# Designing a minibinder against a virulence factor domain-containing protein

The target is a bacterial virulence factor domain-containing protein.

Target sequence: MLYDRASCNHLNSRDTDLMAEYQILSWHEIPAQIRVKDDEGRVQFELSPRFQEKIDEEAMKRGLAGSDEYLEGWKWGKKVQREGSAKEVAEALRQELEAAFEQ

Starting binder sequence: EEEEEEESEEEKLEKLKRLFKKLLEEFRKELEEAKKKGEEFSLSEFRRRAIKWLLRVLDVDDDNMEDFKKIMKKFWKRLKKIFEEILKQ

The predicted pose of the binder on its target:
């Protein structure tokens, strides 16, 4: 036996981890909507109504209801990467934000 | 080879104008219906619903949020004037 062949290279690297990118639409520090996208699509939805109720209450306390300053409070958060499909990340974020509201 | 498609500024502007026209029509319709039925009209509730809807439909993000707010302020001033004029009648 004089020669061994070089081994065949197998490209079996398969990355099943999905990365999603999310942003949270907030009025000041109070979240209202979640936008999540991955390579396959995009999911966007509203949080439970109590977040909107809290935003409305806070705007009234600050005397901003019906003013330009109310509009200025709306901001999209930074784009954040997170492992998972868009659906998985969206559901996780929803649960985390809903739980944080109870604090 | 895939070609990246990006809405031109003209396309975004036309979409915005169309959506504002639709909002103005909805506003007048709801206000007239409330007036006709003797029901109260909540401007605060309409604004919250309209802003939420626009932010979903327009694909506003970090890059164009300030421009969106500028345009919204001008539109809202005009809407408020119309609202006050109708209420005086």
């Amino acid at each position: 036996m004089l020669y061994d062949r070089a081994s065949c290279n197998h490209l079996n690297s398969r990355d099943t981890d999905l990365m999603a990118e999310y942003q949270i639409l907030s009025w000041h520090e109070i979240p209202a909507q979640i936008r999540v996208k991955d390579d396959e699509g995009r999911v966007q939805f509203e949080l439970s109504p109590r977040f909107q109720e809290k935003i409305d209450e806070e705007a009234m306390k600050r005397g901003l209801a019906g003013s330009d300053e109310y509009l200025e409070g709306w901001k999209w958060g930074k784009k954040v990467q997170r492992e998972g499909s868009a659906k998985e990340v969206a559901e996780a974020l929803r649960q985390e934000l809903e739980a944080a509201f109870e604090q | 080879e895939e070609e990246e498609e990006e809405e031109s500024e003209e396309e975004k502007l036309e979409k915005l104008k169309r959506l504002f026209k639709k909002l103005l029509e909805e506003f007048r319709k709801e206000l007239e219906e409330a007036k006709k039925k003797g029901e109260e009209f909540s401007l605060s509730e309409f604004r919250r619903r309209a802003i939420k809807w626009l932010l979903r439909v327009l694909d506003v993000d970090d890059d164009n949020m300030e421009d969106f707010k500028k345009i919204m302020k001008k539109f809202w001033k005009r809407l408020k004037k119309i609202f006050e004029e109708i209420l005086k009648q």

All structures and binding effects described here are computational predictions, not measurements.

## Helices 1 and 3 and the approach to helix 4

Binder Glu4, in helix 1, has no steady contact with the target. Does Glu4Ile reduce how well the binder holds on?

Prediction: No, the modelled hold is about the same, and the starting design stays. Ile4 rests against target Arg42, while binder Arg48 and Arg56 pick up target Met60 and Glu46 respectively, without evident benefit.

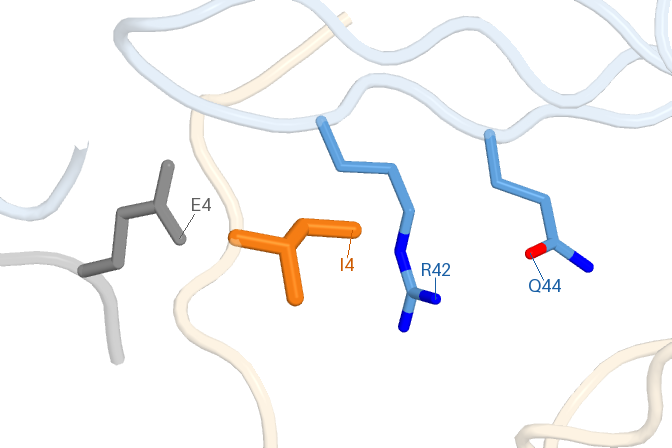
Glu4Ile near target Arg42 and Gln44, with the old binder laid onto the new pose; the old side chain is gray, the new one orange and target residues blue. Throughout, dashed lines are the polar contacts of just the one model drawn; the text counts only contacts that most of the models share.

Binder Arg48, in helix 3, only grazes target Gln52 and Tyr70. Should Arg48Met go into the affinity-maturation round?

Prediction: Yes; it is expected to boost binding greatly, and this variant becomes the best design so far. Met48 packs against target Ala65 and Tyr70, and binder Trp76 gains contact with target Leu71. A flexible, nonpolar side chain probably suits this hydrophobic patch better than a charged one.

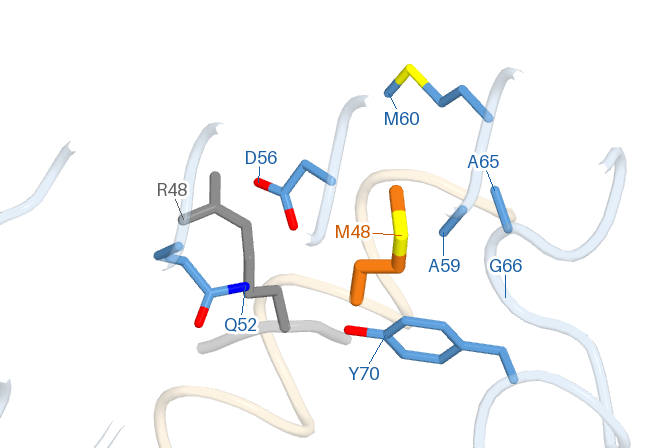
Arg48Met among target Gln52, Asp56, Ala59, Met60, Ala65, Gly66 and Tyr70.

Binder Met65, in helix 4, lies against target Lys75 and Trp76. How does Met65Asp look for binding?

Prediction: Poor; computed binding deteriorates sharply, so Met65 stays. The variant cannot be placed reliably on the target. Aspartate is short and costly to strip of water, which likely makes it a poor cover for the target's tryptophan.

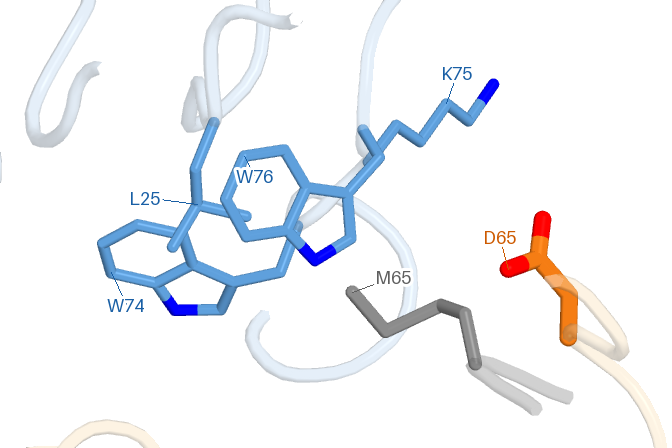
Met65Asp laid onto the earlier design's pose, near target Leu25, Trp74, Lys75 and Trp76.

Binder Arg56, in helix 3, packs and forms a salt bridge with target Glu46, while binder Asp62, in the following loop, hydrogen-bonds to target Gln23. Does Arg56Lys/Asp62Phe loosen the binder's hold?

Prediction: Yes, the predicted hold is greatly reduced, and neither mutation is kept. Lys56 preserves the contacts with target Glu46, whereas Phe62 trades the hydrogen bond for packing against target Trp76. That trade may be the cost, though neither mutation is tested alone.

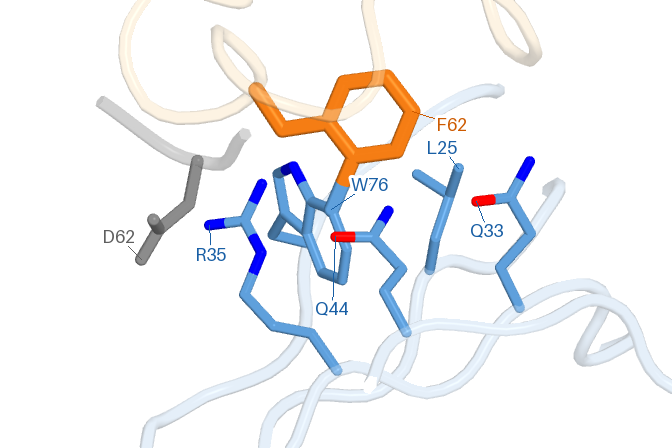
Asp62Phe near target Leu25, Gln33, Arg35, Gln44 and Trp76, with the old binder laid onto the new pose.

With Met48 in place, binder Glu4 still lacks a steady target partner. Should Glu4Ile go into affinity maturation on this background?

Prediction: Optional; modelled binding seems unaffected, and the mutation is set aside. Ile4 makes no lasting contact. Binder Arg47 shifts its hydrogen bonding from the backbone of target Gly66 to that of Ala65 and Ser67. Binder Met65 leaves target Trp76, and binder Lys69 loses its bond to the backbone of target Glu72.

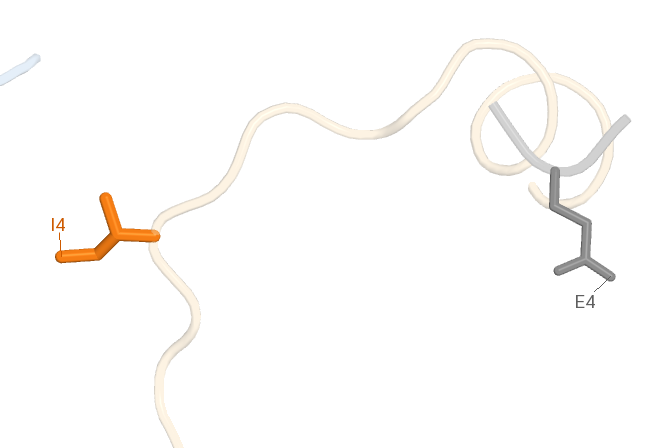
Glu4Ile, with the old binder laid onto the new pose and no target residue close enough to draw.

## Around the target's Ala65–Ser67 loop and strands

Binder Trp76, in helix 4, hydrogen-bonds to the backbone of target Gly66 and leans on target Leu71. How does Trp76Phe look for binding?

Prediction: Unremarkable, with predicted binding essentially unchanged; the variant is not adopted. Phe76 only brushes target Gly66, Ser67 and Asp68. Binder Lys73 gains packing against target Glu72, and binder Asp59 loses its salt bridge to target Arg35. The tryptophan's hydrogen bond appears dispensable.

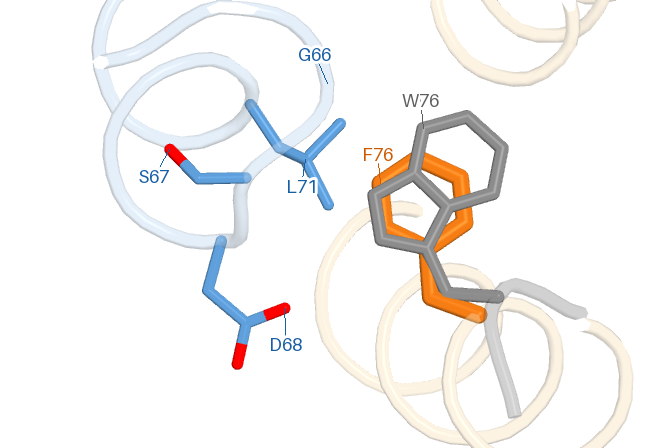
Binder Trp76Phe beside target Gly66, Ser67, Asp68 and Leu71.

Binder Glu4 has no steady partner, and binder Asp61, in the loop, skims target Arg35 and Trp76. Does Glu4Ile/Asp61Thr weaken the hold on the target?

Prediction: No, the computed hold becomes firmer, and both mutations are carried forward. Ile4 remains unengaged, Thr61 skims the same residues, and binder Met65 loses contact with target Trp76. Because Glu4Ile alone is neutral, Thr61 seems responsible, possibly together with Ile4. The contacts do not explain the gain.

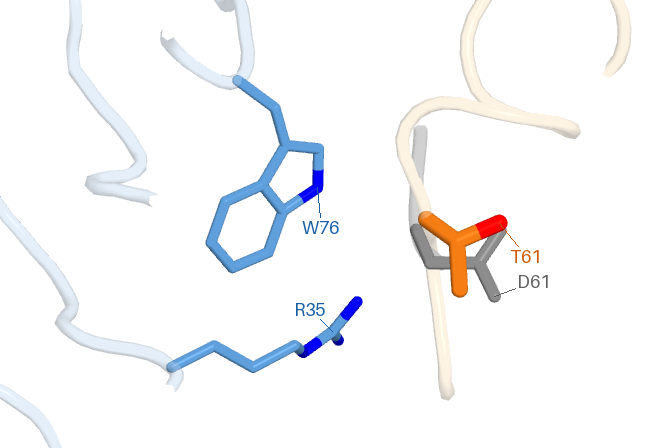
Asp61Thr beside target Arg35 and Trp76.

Binder Ile51, in helix 3, sits against target Tyr70 and Leu71; binder Trp76 still bonds to target Gly66 and touches Leu71. Should Ile51Thr/Trp76Phe go into the affinity-maturation round?

Prediction: Yes; the pair is predicted to boost binding and joins the best design so far. Thr51 keeps both neighbors, and Phe76 settles against target Gly66, Ser67 and Leu71. Trp76Phe alone is neutral on the earlier background, so the smaller Thr51 may help directly or let the ring fit more closely.

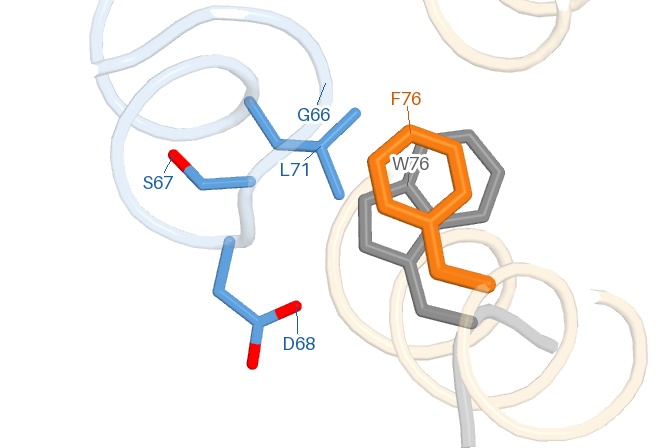
Binder Trp76Phe with target Gly66, Ser67, Asp68 and Leu71.

Binder Ser44, in helix 3, touches target Ala65 and hydrogen-bonds to its backbone. How does Ser44Lys look for binding?

Prediction: Unremarkable, with modelled binding about level, so Ser44 remains. Lys44 keeps the packing but loses the hydrogen bond, suggesting that this bond contributes little.

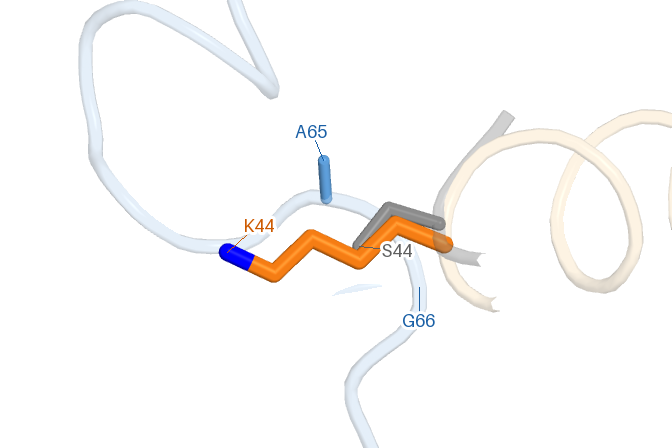
Ser44Lys beside target Ala65 and Gly66.

In helix 3, binder Arg47 lies against target Gly66 and hydrogen-bonds to its backbone. Binder Leu55 rests on target Trp74 and bonds through its own backbone to target Gln33. Does Arg47Ser/Leu55Tyr reduce the binder's grip?

Prediction: Yes, the expected grip is far weaker, and the pair is dropped. No dependable bound arrangement emerges. Serine may be too short to reach the target loop, or tyrosine too bulky beside the tryptophan; the effects cannot be separated.

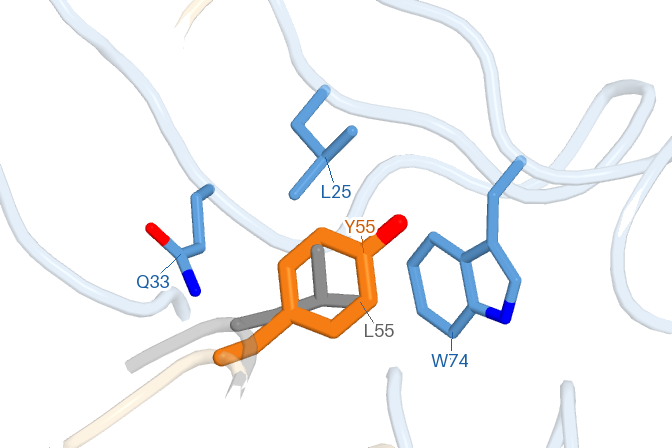
Leu55Tyr near target Leu25, Gln33 and Trp74.

## The binder's connecting loop and outlying positions

The backbone of binder Val60, in the loop, hydrogen-bonds to target Arg35 and Trp76. Binder Phe83, in helix 4, has no regular target contact. Should Val60Ile/Phe83His go into affinity maturation?

Prediction: Optional; computed binding seems unaffected, and neither is retained. His83 also finds no partner, while Ile60 keeps the same bonds, presumably because they use the main chain.

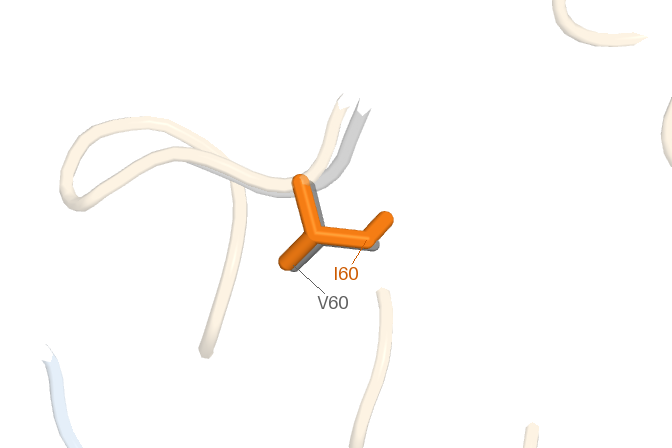
Val60Ile, with no target residue near enough to draw.

Binder Asp62 hydrogen-bonds to target Gln23, and binder Lys70, in helix 4, has no steady partner. How does Asp62Glu/Lys70Glu look for binding?

Prediction: Unremarkable, with predicted binding about the same; the best design so far stands. Glu62 preserves the hydrogen bond, as a similar acid might. Glu70 brings a like charge near target Glu72, apparently at little net cost.

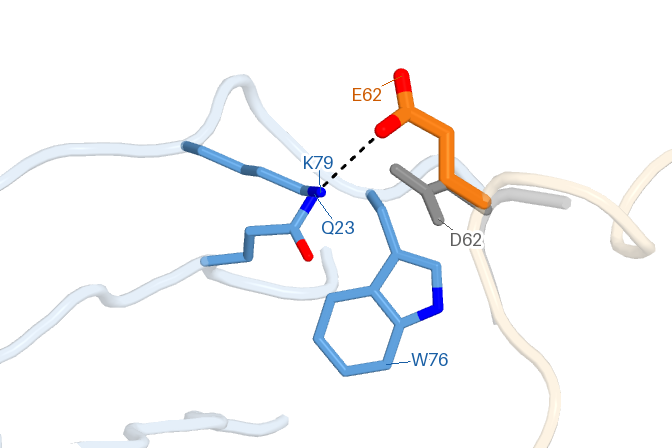
Asp62Glu near target Gln23, Trp76 and Lys79.

Binder Leu55 contacts target Gln33 and Trp74, while binder Asp59, in the loop, forms salt bridges with target Arg35 and Arg42. Does Leu55His/Asp59Ser loosen the hold?

Prediction: Yes, the modelled hold falls steeply, and both are discarded. The binder's placement becomes uncertain. Histidine is more polar than leucine, and serine cannot balance the arginines' charge, so either or both could be responsible.

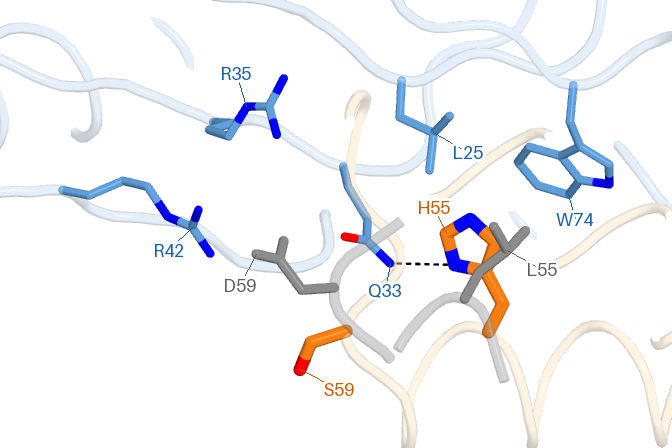
Leu55His/Asp59Ser with target Leu25, Gln33, Arg35, Arg42 and Trp74.

Binder Glu5, in helix 1, makes no lasting target contact. Should Glu5Pro go into the affinity-maturation round?

Prediction: Optional; binding is expected to be unaffected, and Glu5 stays. Pro5 is equally unengaged. Proline can disrupt helices, but is probably tolerated this near the start of the chain.

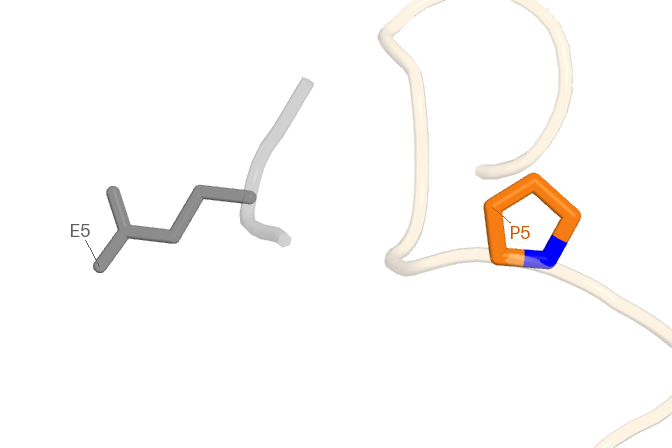
Glu5Pro, with the old binder laid onto the new pose and no target residue within drawing distance.

## The binder's helices and the target's Asp68–Glu72 stretch

Binder Arg47 touches and hydrogen-bonds to target Gly66. Binder Lys73, in helix 4, lies against target Asp68 and forms a salt bridge with target Glu72. How does Arg47Tyr/Lys73Arg look for binding?

Prediction: Poor; predicted binding deteriorates greatly, and the pair is rejected. Tyr47 merely grazes target Ser67, Tyr70 and Leu71, while Arg73 keeps only the salt bridge. Binder Met48 gains target Met60, but binder Thr51 leaves target Leu71, and binder Ser44 and Lys69 lose their bonds to the backbones of target Ala65 and Glu72. The disturbance seems widespread and cannot be assigned to one mutation.

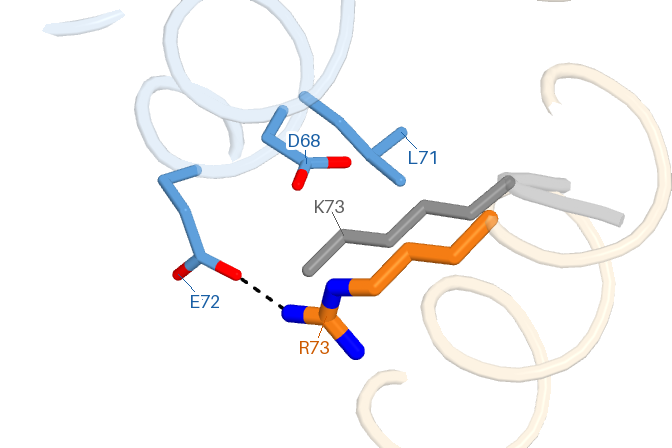
Lys73Arg beside target Asp68, Leu71 and Glu72.

Binder Lys69, in helix 4, packs against target Leu71, Glu72 and Trp74 and hydrogen-bonds to the Glu72 and Trp74 backbones. It and binder Lys73, which touches target Asp68, both form salt bridges with Glu72. Does Lys69Ala/Lys73Ala reduce the hold?

Prediction: Yes, the computed hold is much reduced, so the lysines stay. No trustworthy bound structure results. Alanine offers neither reach nor charge, which probably leaves this acidic stretch unpartnered; each lysine's share is unknown.

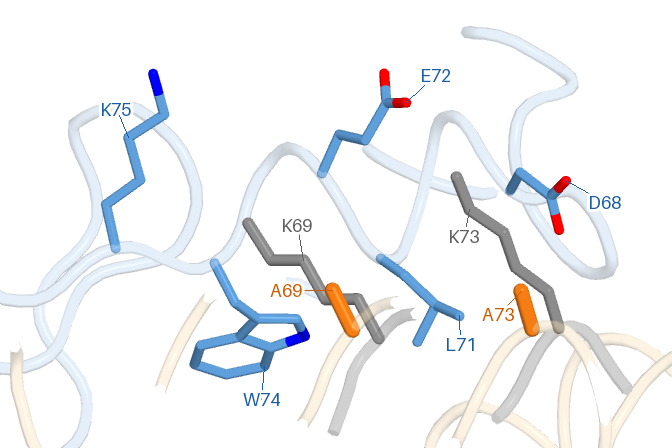
Lys69Ala/Lys73Ala near target Asp68, Leu71, Glu72, Trp74 and Lys75.

Binder Phe20, in helix 2, has no steady target contact. Should Phe20Asn go into affinity maturation?

Prediction: Optional; modelled binding seems unaffected, and Phe20 is kept. Asn20 also lacks a target partner. Binder Val60 loses its backbone bond to target Arg35, while binder Glu66 no longer sits near the like charge of target Glu72. These changes may be minor or may cancel.

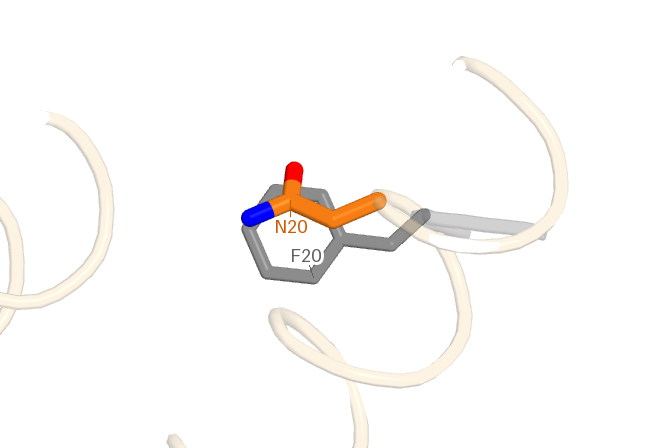
Phe20Asn, with no target residue close enough to show.

Binder Met48 nestles against target Ala65 and Tyr70, and the backbone of binder Val60 bonds to target Arg35 and Trp76. How does Met48Gln/Val60Ile look for binding?

Prediction: Poor; computed binding deteriorates, and the variant is dropped. Gln48 keeps both neighbors, adds packing against target Gly66, and hydrogen-bonds to that residue's backbone and to target Asp56. Ile60 retains its bonds and appears in an earlier neutral pair, making Gln48 the likelier cause. Its new bonds may not repay the cost of burying a polar amide.

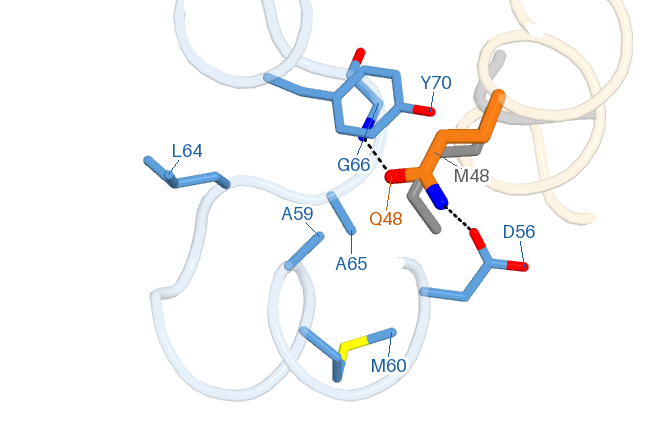
Met48Gln among target Asp56, Ala59, Met60, Leu64, Ala65, Gly66 and Tyr70.

## The whole interface

The best design overall carries Glu4Ile/Arg48Met/Ile51Thr/Asp61Thr/Trp76Phe and is predicted to bind far better than the start, with a confidently modelled interface.

Its sequence: EEEIEEESEEEKLEKLKRLFKKLLEEFRKELEEAKKKGEEFSLSEFRMRATKWLLRVLDVTDDNMEDFKKIMKKFFKRLKKIFEEILKQ

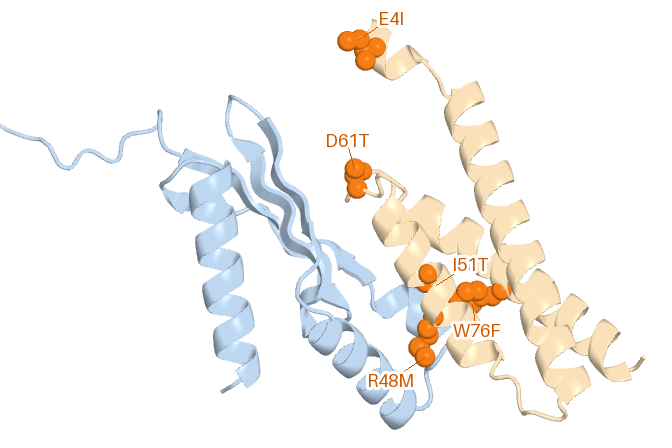
The whole final complex, with the target pale blue, the binder pale orange and side chains that differ from the start as orange spheres.

The predictions favor nonpolar side chains against the target's hydrophobic surfaces. The clearest cases are methionine at binder position 48, facing target Ala65 and Tyr70, and methionine rather than aspartate at binder position 65. They also favor binder Thr51 with Phe76 around target Leu71, and binder Thr61 alongside Ile4, for reasons the contacts leave open.

Paired mutations suggest keeping binder Leu55 on target Trp74, binder Arg47 at the target Gly66 backbone, and an acid at binder position 62 near target Gln23. They also point to complementary charges: binder Asp59 for target Arg35 and Arg42, and binder Lys69 and Lys73 for the region around target Glu72. The predictions argue against charged or polar replacements for the two methionines, and, less certainly, against rings at binder positions 47, 55 and 62 or trimming the charged side chains that reach the target.